Side-chain substitutions in a minibinder against a sugar ABC transporter permease

The target is a sugar ABC transporter permease protein from Cyanobacteriota, possibly a single domain of it.

Target sequence: MSFESNVKLTIALINLDLDAEEQELEARNLLREVKDLDVESAELVAVTETPEGSKSIGGFLVGVLQTEVSLANFKQLLGFLRDRLSNKSIELEVEANGKKLKVKASSQQELVMAIEQAQKFIEGS

Starting minibinder sequence: SSEEEEKAELRRQLRELDEAQRRLQRLYDEAQANGTPEQQEFGITAKIALDFLIELRMEKVRRKLAQ

Structure prediction before any mutation:
Amino acid sequence: MSFESNVKLTIALINLDLDAEEQELEARNLLREVKDLDVESAELVAVTETPEGSKSIGGFLVGVLQTEVSLANFKQLLGFLRDRLSNKSIELEVEANGKKLKVKASSQQELVMAIEQAQKFIEGS
Amino acid sequence: SSEEEEKAELRRQLRELDEAQRRLQRLYDEAQANGTPEQQEFGITAKIALDFLIELRMEKVRRKLAQ
């Protein structure tokens, strides 16, 4: 396979100072800004029923969007997210080549666990 | 004091984040040197994503220390 991989990101806004409606508005504003970048796609995450521990408004998870971007543009997207979301808590799930790396910025322990997951794949799972 | 204890904890967090970033760099280097093409590509993706999150958290901790 000689094609360059796309990276799928699931971005969840974790902000304890906002209620569900405010978080949904922030996600829609972020979606609009992300669509102006050089991404392959961006959308709110649709649901058919609300998962346990999650909230939904209008058939979408509150504060959660998904975007797909080429590997070449992945660093640019993260740079934008860093600048836009520097004062907010976010969770990322990153998927490439069918492998998922779920990372939370709110916990150093979860960052260490994510590094361990990456290590297992790299060492030949 | 409570303020001194808080700042000491924040400095400890920065040291742990720096250690995590060094570990990530070593993992990436190993993948590039010895990995299959798939492992090399995953290593690039993981390094970019995890560096981003580690740096974001370090920035938050540094802001609290500057207060």
């Amino acid at each position: 396979m000689s094609f360059e991989s796309n990276v799928k990101l699931t971005i969840a806004l974790i902000n304890l100072d906002l209620d569900a409606e405010e978080q949904e508005l922030e996600a829609r504003n972020l979606l609009r800004e992300v669509k102006d970048l050089d991404v392959e796609s961006a959308e709110l995450v649709a649901v058919t029923e609300t998962p346990e521990g999650s909230k939904s408004i209008g058939g979408f998870l509150v504060g959660v969007l998904q975007t797909e971007v080429s590997l070449a543009n992945f660093k640019q997207l993260l740079g934008f997210l860093r600048d836009r979301l520097s004062n907010k808590s976010i969770e990322l799930e990153v998927e490439a080549n069918g492998k998922k790396l779920k990372v939370k910025a709110s916990s150093q322990q979860e960052l260490v666990m994510a590094i361990e997951q990456a290590q297992k794949f790299i060492e030949g799972s | 004091s409570s303020e001194e204890e808080e700042k000491a904890e924040l400095r400890r967090q920065l040291r742990e984040l720096d250690e995590a970033q060094r570990r990530l760099q070593r993992l990436y280097d190993e993948a590039q040197a010895n990995g299959t093409p798939e492992q090399q590509e995953f290593g690039i993706t993981a390094k970019i994503a995890l560096d981003f999150l580690i740096e974001l958290r370090m920035e938050k901790v540094r802001r609290k220390l500057a207060q």

All structures and binding changes here were computed by a model that judges predicted interfaces; none was measured.

Round 1 applied F42W/L56D to the starting design, the initial reference, and left predicted affinity about the same. In the binder's second helix, Phe42 had packed against the target's Lys99, Ala118, Phe121 and Ile122. The larger Trp42 lost Ala118 but reached Ala96, Lys100 and Leu101, while binder position 56 exchanged the target's Ile90 for Arg82. Contacts were traded without evident benefit, and the reference stayed.

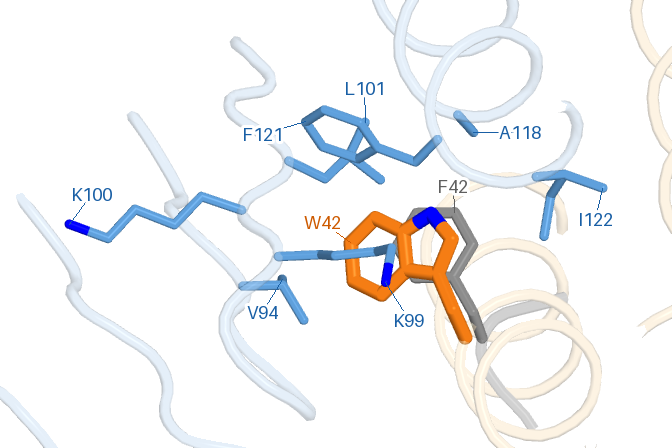
F42W near the target's Lys99, Leu101, Phe121 and Ile122, with the old side chain gray, the new one orange and target residues blue. Throughout, dashed lines are the polar contacts of just the one model drawn; some don't hold up in repeat predictions, and the text doesn't count them.

In round 2, L50Q/E59L weakened the modelled interaction, and the variant could not be placed reliably on the target. The binder's Leu50 had lain against the target's Leu101, Val103, Ala114 and Ile115, and its Glu59 had formed a salt bridge with Arg82. A polar amide in that hydrophobic patch could be costly, as could losing the charge pair. Both substitutions were dropped.

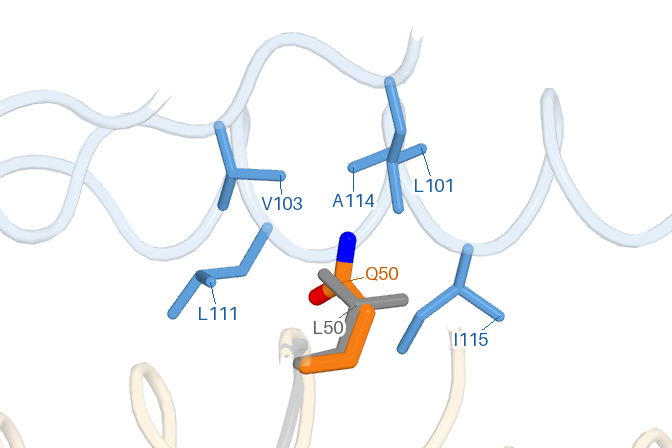
L50Q laid onto the earlier design's pose, beside the target's Leu101, Val103, Ala114 and Ile115.

Round 3 tested E41R, which scored level with the reference. The binder's Glu41 had hydrogen-bonded to the target's Ser5, whereas Arg41 only grazed Asn97. That bond apparently contributed little, and the reference was retained.

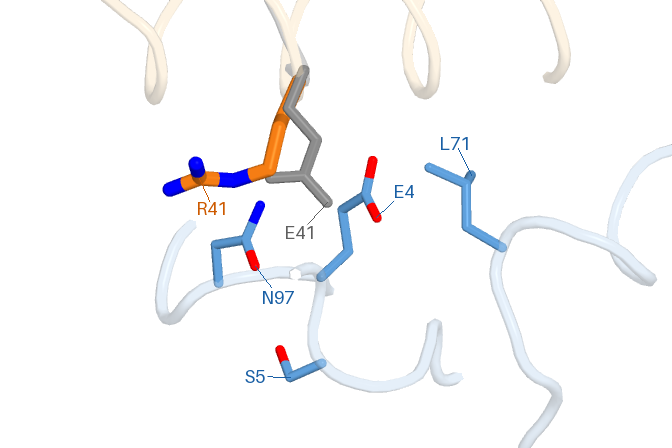
E41R with the target's Glu4, Ser5, Leu71 and Asn97.

L24M, in round 4, was expected to leave affinity essentially unchanged. Neither leucine nor methionine at this first-helix position touched the target consistently. Elsewhere, the binder's Leu53 gained the target's Ala105, and its Leu27 lost Ala118 and Ile122. The substitution was not kept.

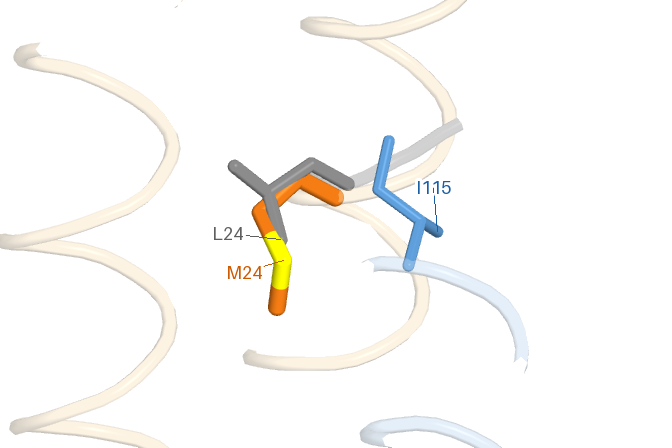
L24M near the target's Ile115.

Round 5 introduced L53F, with no appreciable effect on the modelled interaction. The binder's Phe53 preserved leucine's contacts with the target's Leu92, Val103 and Leu111 and added Ala105, but its neighbour Phe52 lost the target's Leu81. The site seemed to accommodate a nonpolar ring without rewarding it, so leucine remained.

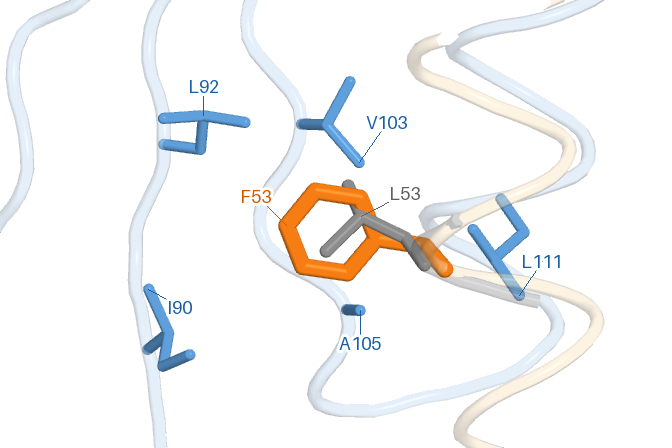
L53F among the target's Leu92, Val103, Ala105 and Leu111.

In round 6, F52K was predicted to destabilize the complex, and no dependable binding arrangement emerged. The binder's Phe52 had packed against the target's Leu78, Leu81, Arg82, Ile90 and Leu92. Lysine probably suited this site poorly because it replaced a broad hydrophobic ring with a flexible chain and brought a positive charge near Arg82. Phenylalanine was retained.

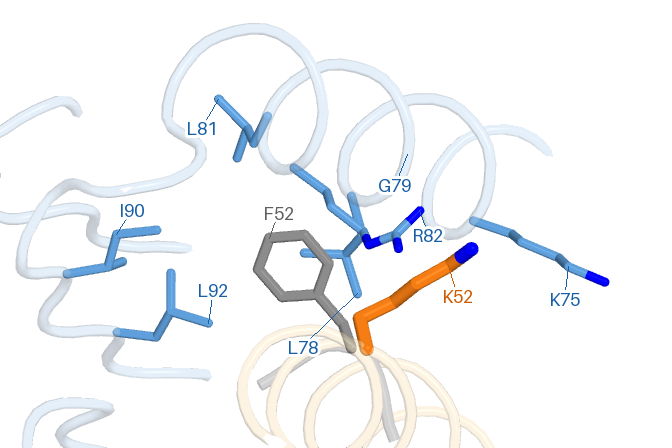
F52K with the target's Leu78, Leu81, Arg82, Ile90 and Leu92.

Round 7 combined F42L/R57N, and the modelled interaction became much stronger. The binder's Leu42 held on to the target's Lys99, Phe121 and Ile122, exchanging Ala118 for Ala96. Binder position 57 gave up its hydrogen bond to the target's Ser106 backbone, and the shorter asparagine only brushed Ala105 and Leu111. The binder's Thr45 and Ala46 now reached the target's Phe121, and its Leu53 reached Ile90, although the first helix lost hydrogen bonds to Gln108 and Gln119 and one contact with Ile122.

Smaller side chains may have let the second helix settle more snugly, but neither substitution was tested alone. The pair was carried forward as the new reference.

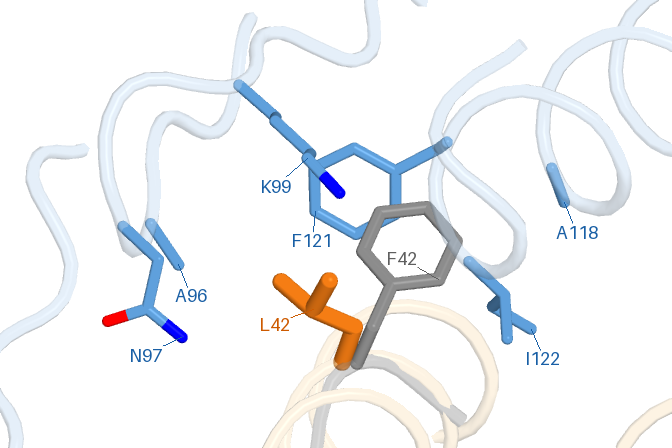
F42L beside the target's Ala96, Lys99, Phe121 and Ile122.

E30R/T45I, in round 8, was superior by the score. Binder position 30 had no consistent target contact before or after. Thr45, in the second helix, had touched the target's Val7, Val94 and Phe121, whereas Ile45 touched Val7, Leu71, Phe74 and Phe121. The binder's Ala46 also gained the target's Ile122, and its Glu59 paired with Arg82, while its Leu42 lost Ala96. Isoleucine keeps threonine's branching but replaces the hydroxyl with hydrocarbon, a plausible advantage among nonpolar neighbours, though its effect was not isolated. Both substitutions joined the reference.

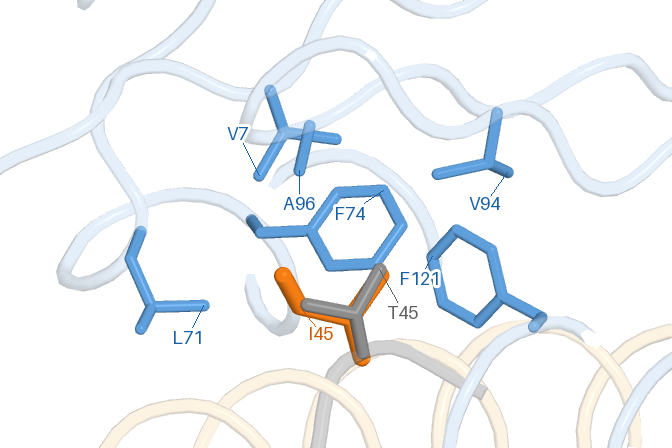
T45I among the target's Val7, Leu71, Phe74, Val94 and Phe121.

Round 9 tried E38M/L42D, which was expected to reduce affinity. The binder's Met38 packed on the target's Asn97, which glutamate had scarcely reached. Its Asp42 formed hydrogen bonds to the target's Asn97 and Ser125 and a salt bridge with Lys99, but still lay against Phe121 and Ile122, and the binder's Ala46 lost Phe121. The new polar bonds may not have repaid the cost of stripping water from a carboxylate beside hydrophobic residues, although Met38 could also have contributed. The reference stood.

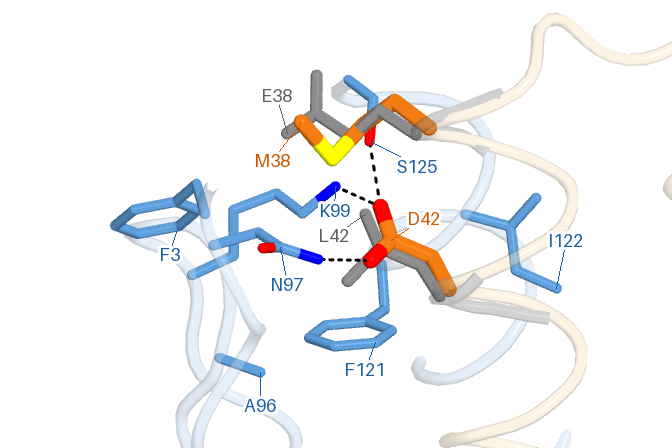
E38M/L42D with the target's Asn97, Lys99, Phe121, Ile122 and Ser125.

With L27A/Q39K in round 10, the modelled interaction got far weaker. The binder's Leu27 had extended from the first helix to the target's Ala118, Gln119 and Ile122, and alanine reached only Gln119. Binder position 39, early in the second helix, shifted from the target's Ile122 to Glu123 without forming a salt bridge. The binder's Leu42 lost Ile122 as well. Three side chains thus left one hydrophobic target residue, a likely cost that a few new contacts with Gln108 and Ile115 did not offset. Neither substitution was adopted.

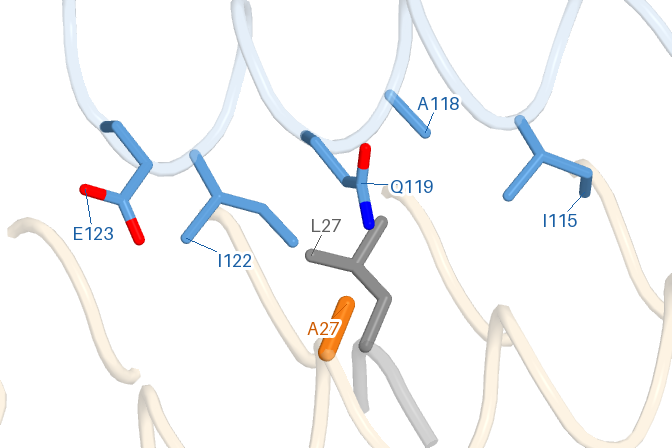
L27A facing the target's Ala118, Gln119 and Ile122.

Round 11 paired Q39F/E55M and was predicted to destabilize the complex substantially. The binder's Phe39 kept glutamine's contact with the target's Ile122 and added Glu123. Its Met55 merely packed on the target's Arg82, where glutamate had made a salt bridge, and its Leu56 lost Ser86. The missing charge pair and a bulky ring beside an acidic residue were both possible causes, and the pair was set aside.

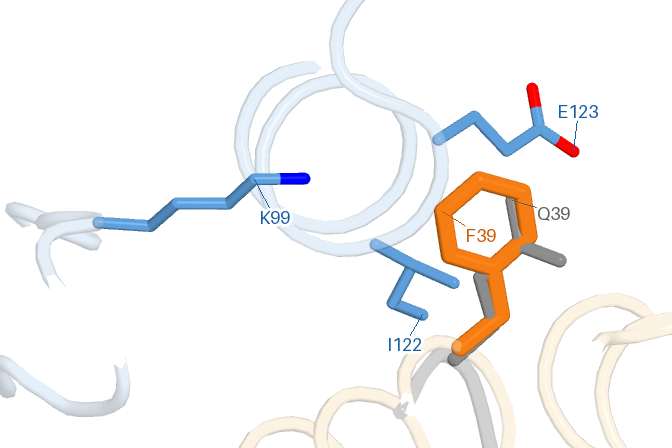
Q39F near the target's Lys99, Ile122 and Glu123.

Round 12 made the single substitution E55A, and predicted affinity hardly moved. The binder's Ala55 still touched the target's Arg82, but the salt bridges from both Glu55 and Glu59 disappeared. These charge pairs therefore seemed dispensable, so the drop in round 11 more likely came from Phe39 or from methionine's bulk. The reference kept Glu55.

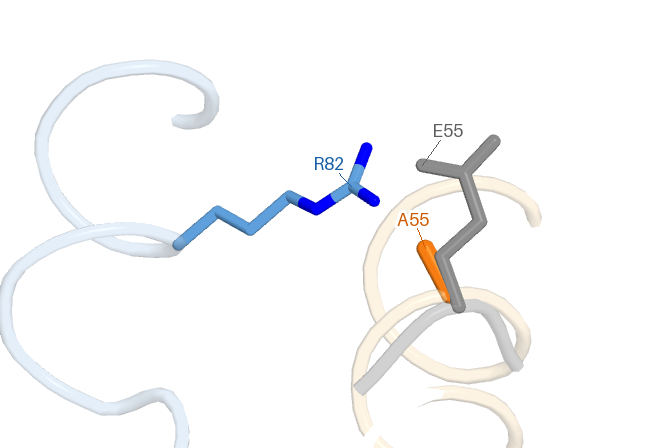
E55A opposite the target's Arg82.

In round 13, E41R was applied to the current reference and was neither superior nor inferior by the score. The binder's Glu41 had packed on the target's Phe3 and Leu71. Arg41 kept Leu71 and hydrogen-bonded to the Ser5 backbone and Asn97, while the binder's Leu53 lost the target's Ile90. Hydrogen bonds that compete with water often yield little net gain, which may explain the result. Arginine was again left out.

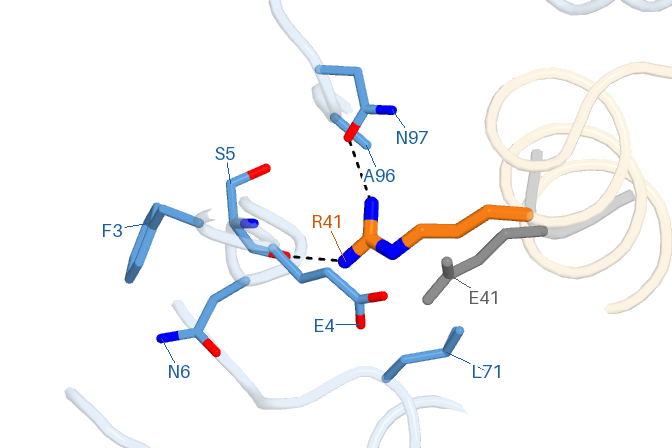
E41R with the target's Phe3, Ser5, Leu71 and Asn97.

L17F, in round 14, was expected to enhance affinity. This first-helix residue packed on the target's Leu111 both before and after, so its own contacts did not explain the gain, although a ring may cover that leucine more fully. Farther away, the binder's Arg30 formed a salt bridge with the target's Glu123, its Leu42 regained Ala96 and its Ile45 gained Val94, while its Phe52 lost Ile90. This suggested a small adjustment of the whole binder, and the variant became the reference.

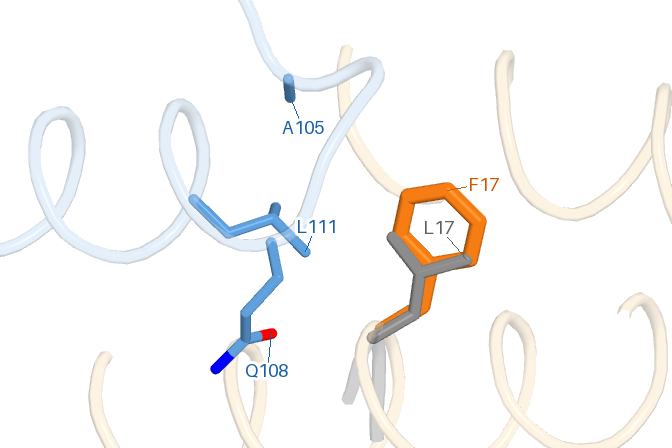
L17F beside the target's Ala105, Gln108 and Leu111.

Round 15 brought E16D/E41A and made no real difference to the modelled interaction. The binder's Asp16 touched the target's Gln108 just as glutamate had. Its Ala41 gave up a hydrogen bond to the target's Ser5 and packing on Leu71, touching Phe3 instead. Position 41 again appeared permissive, and the reference was unchanged.

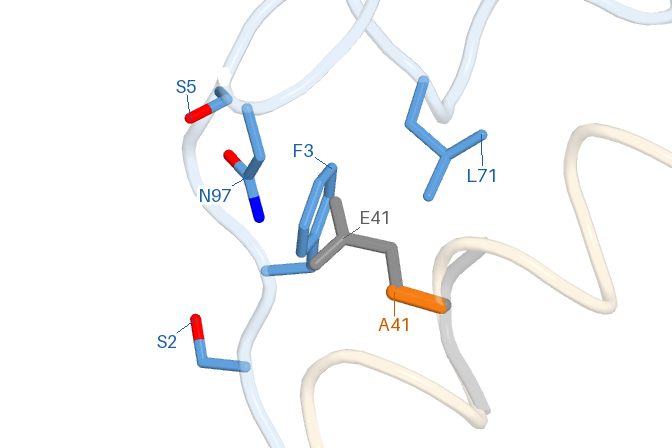
E41A near the target's Phe3, Ser5 and Leu71.

In round 16, L53Y was inferior by the score. The binder's Tyr53 retained leucine's contacts with the target's Ile90, Val103, Lys104 and Ala105, added Leu92, and hydrogen-bonded to the backbones of Ile90 and Ala105. However, the binder's Asn57 lost its own bond to that Ala105 backbone, and its Leu50 traded the target's Ala114 for Leu101. Since phenylalanine had been tolerated here, albeit in an earlier reference, the hydroxyl was a likelier problem than the ring: it may have been costly to bury and competed with Asn57. Leucine stayed.

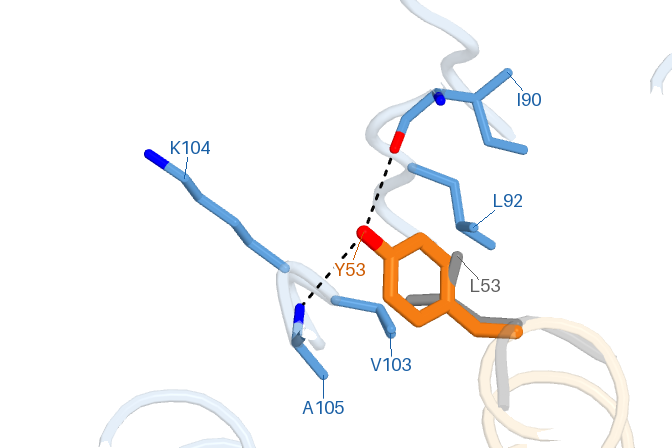
L53Y among the target's Ile90, Leu92, Val103, Lys104 and Ala105.

The best design overall was the reference from round 14, carrying L17F/E30R/F42L/T45I/R57N. It had a confidently predicted interface and was far superior to the start by the score.

Final minibinder sequence: SSEEEEKAELRRQLREFDEAQRRLQRLYDRAQANGTPEQQELGIIAKIALDFLIELNMEKVRRKLAQ

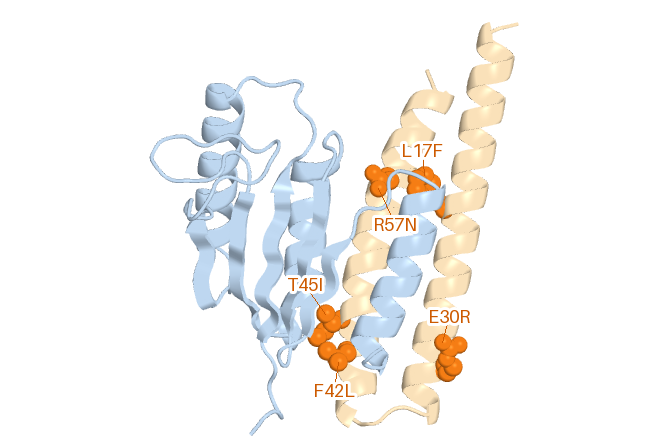
The whole final complex, with the target pale blue, the binder pale orange and side chains that differ from the start as orange spheres.

For this target, the predictions favored hydrophobic side chains of suitable size along the binder's second helix: Leu42 against the target's Phe121 and Ile122, Ile45 against Val7, Leu71, Val94 and Phe121, Leu50 against Val103 and Ala114, Phe52 against Leu78 and Leu81, and Leu53 against Ile90 and Val103. In the binder's first helix, they favored Phe17 on the target's Leu111 and Leu27 on Ala118 and Ile122. The best design also had polar binder residues Arg30, Gln39 and Asn57, facing the target's Glu123, Ile122 and Ala105 backbone respectively. The evidence for binder positions 27, 30, 39, 42, 45, 50 and 57 came only from paired substitutions.

The predictions argued against charged or polar groups at binder positions 42, 50, 52 and 53, even where they made new hydrogen bonds, and cautioned against shortening Leu27 or replacing Gln39 with lysine or phenylalanine. Binder positions 16, 24, 41 and 55 each tolerated some change. Overall, the model rewarded well-fitted coverage of the target's hydrophobic surface more than additional polar bonds.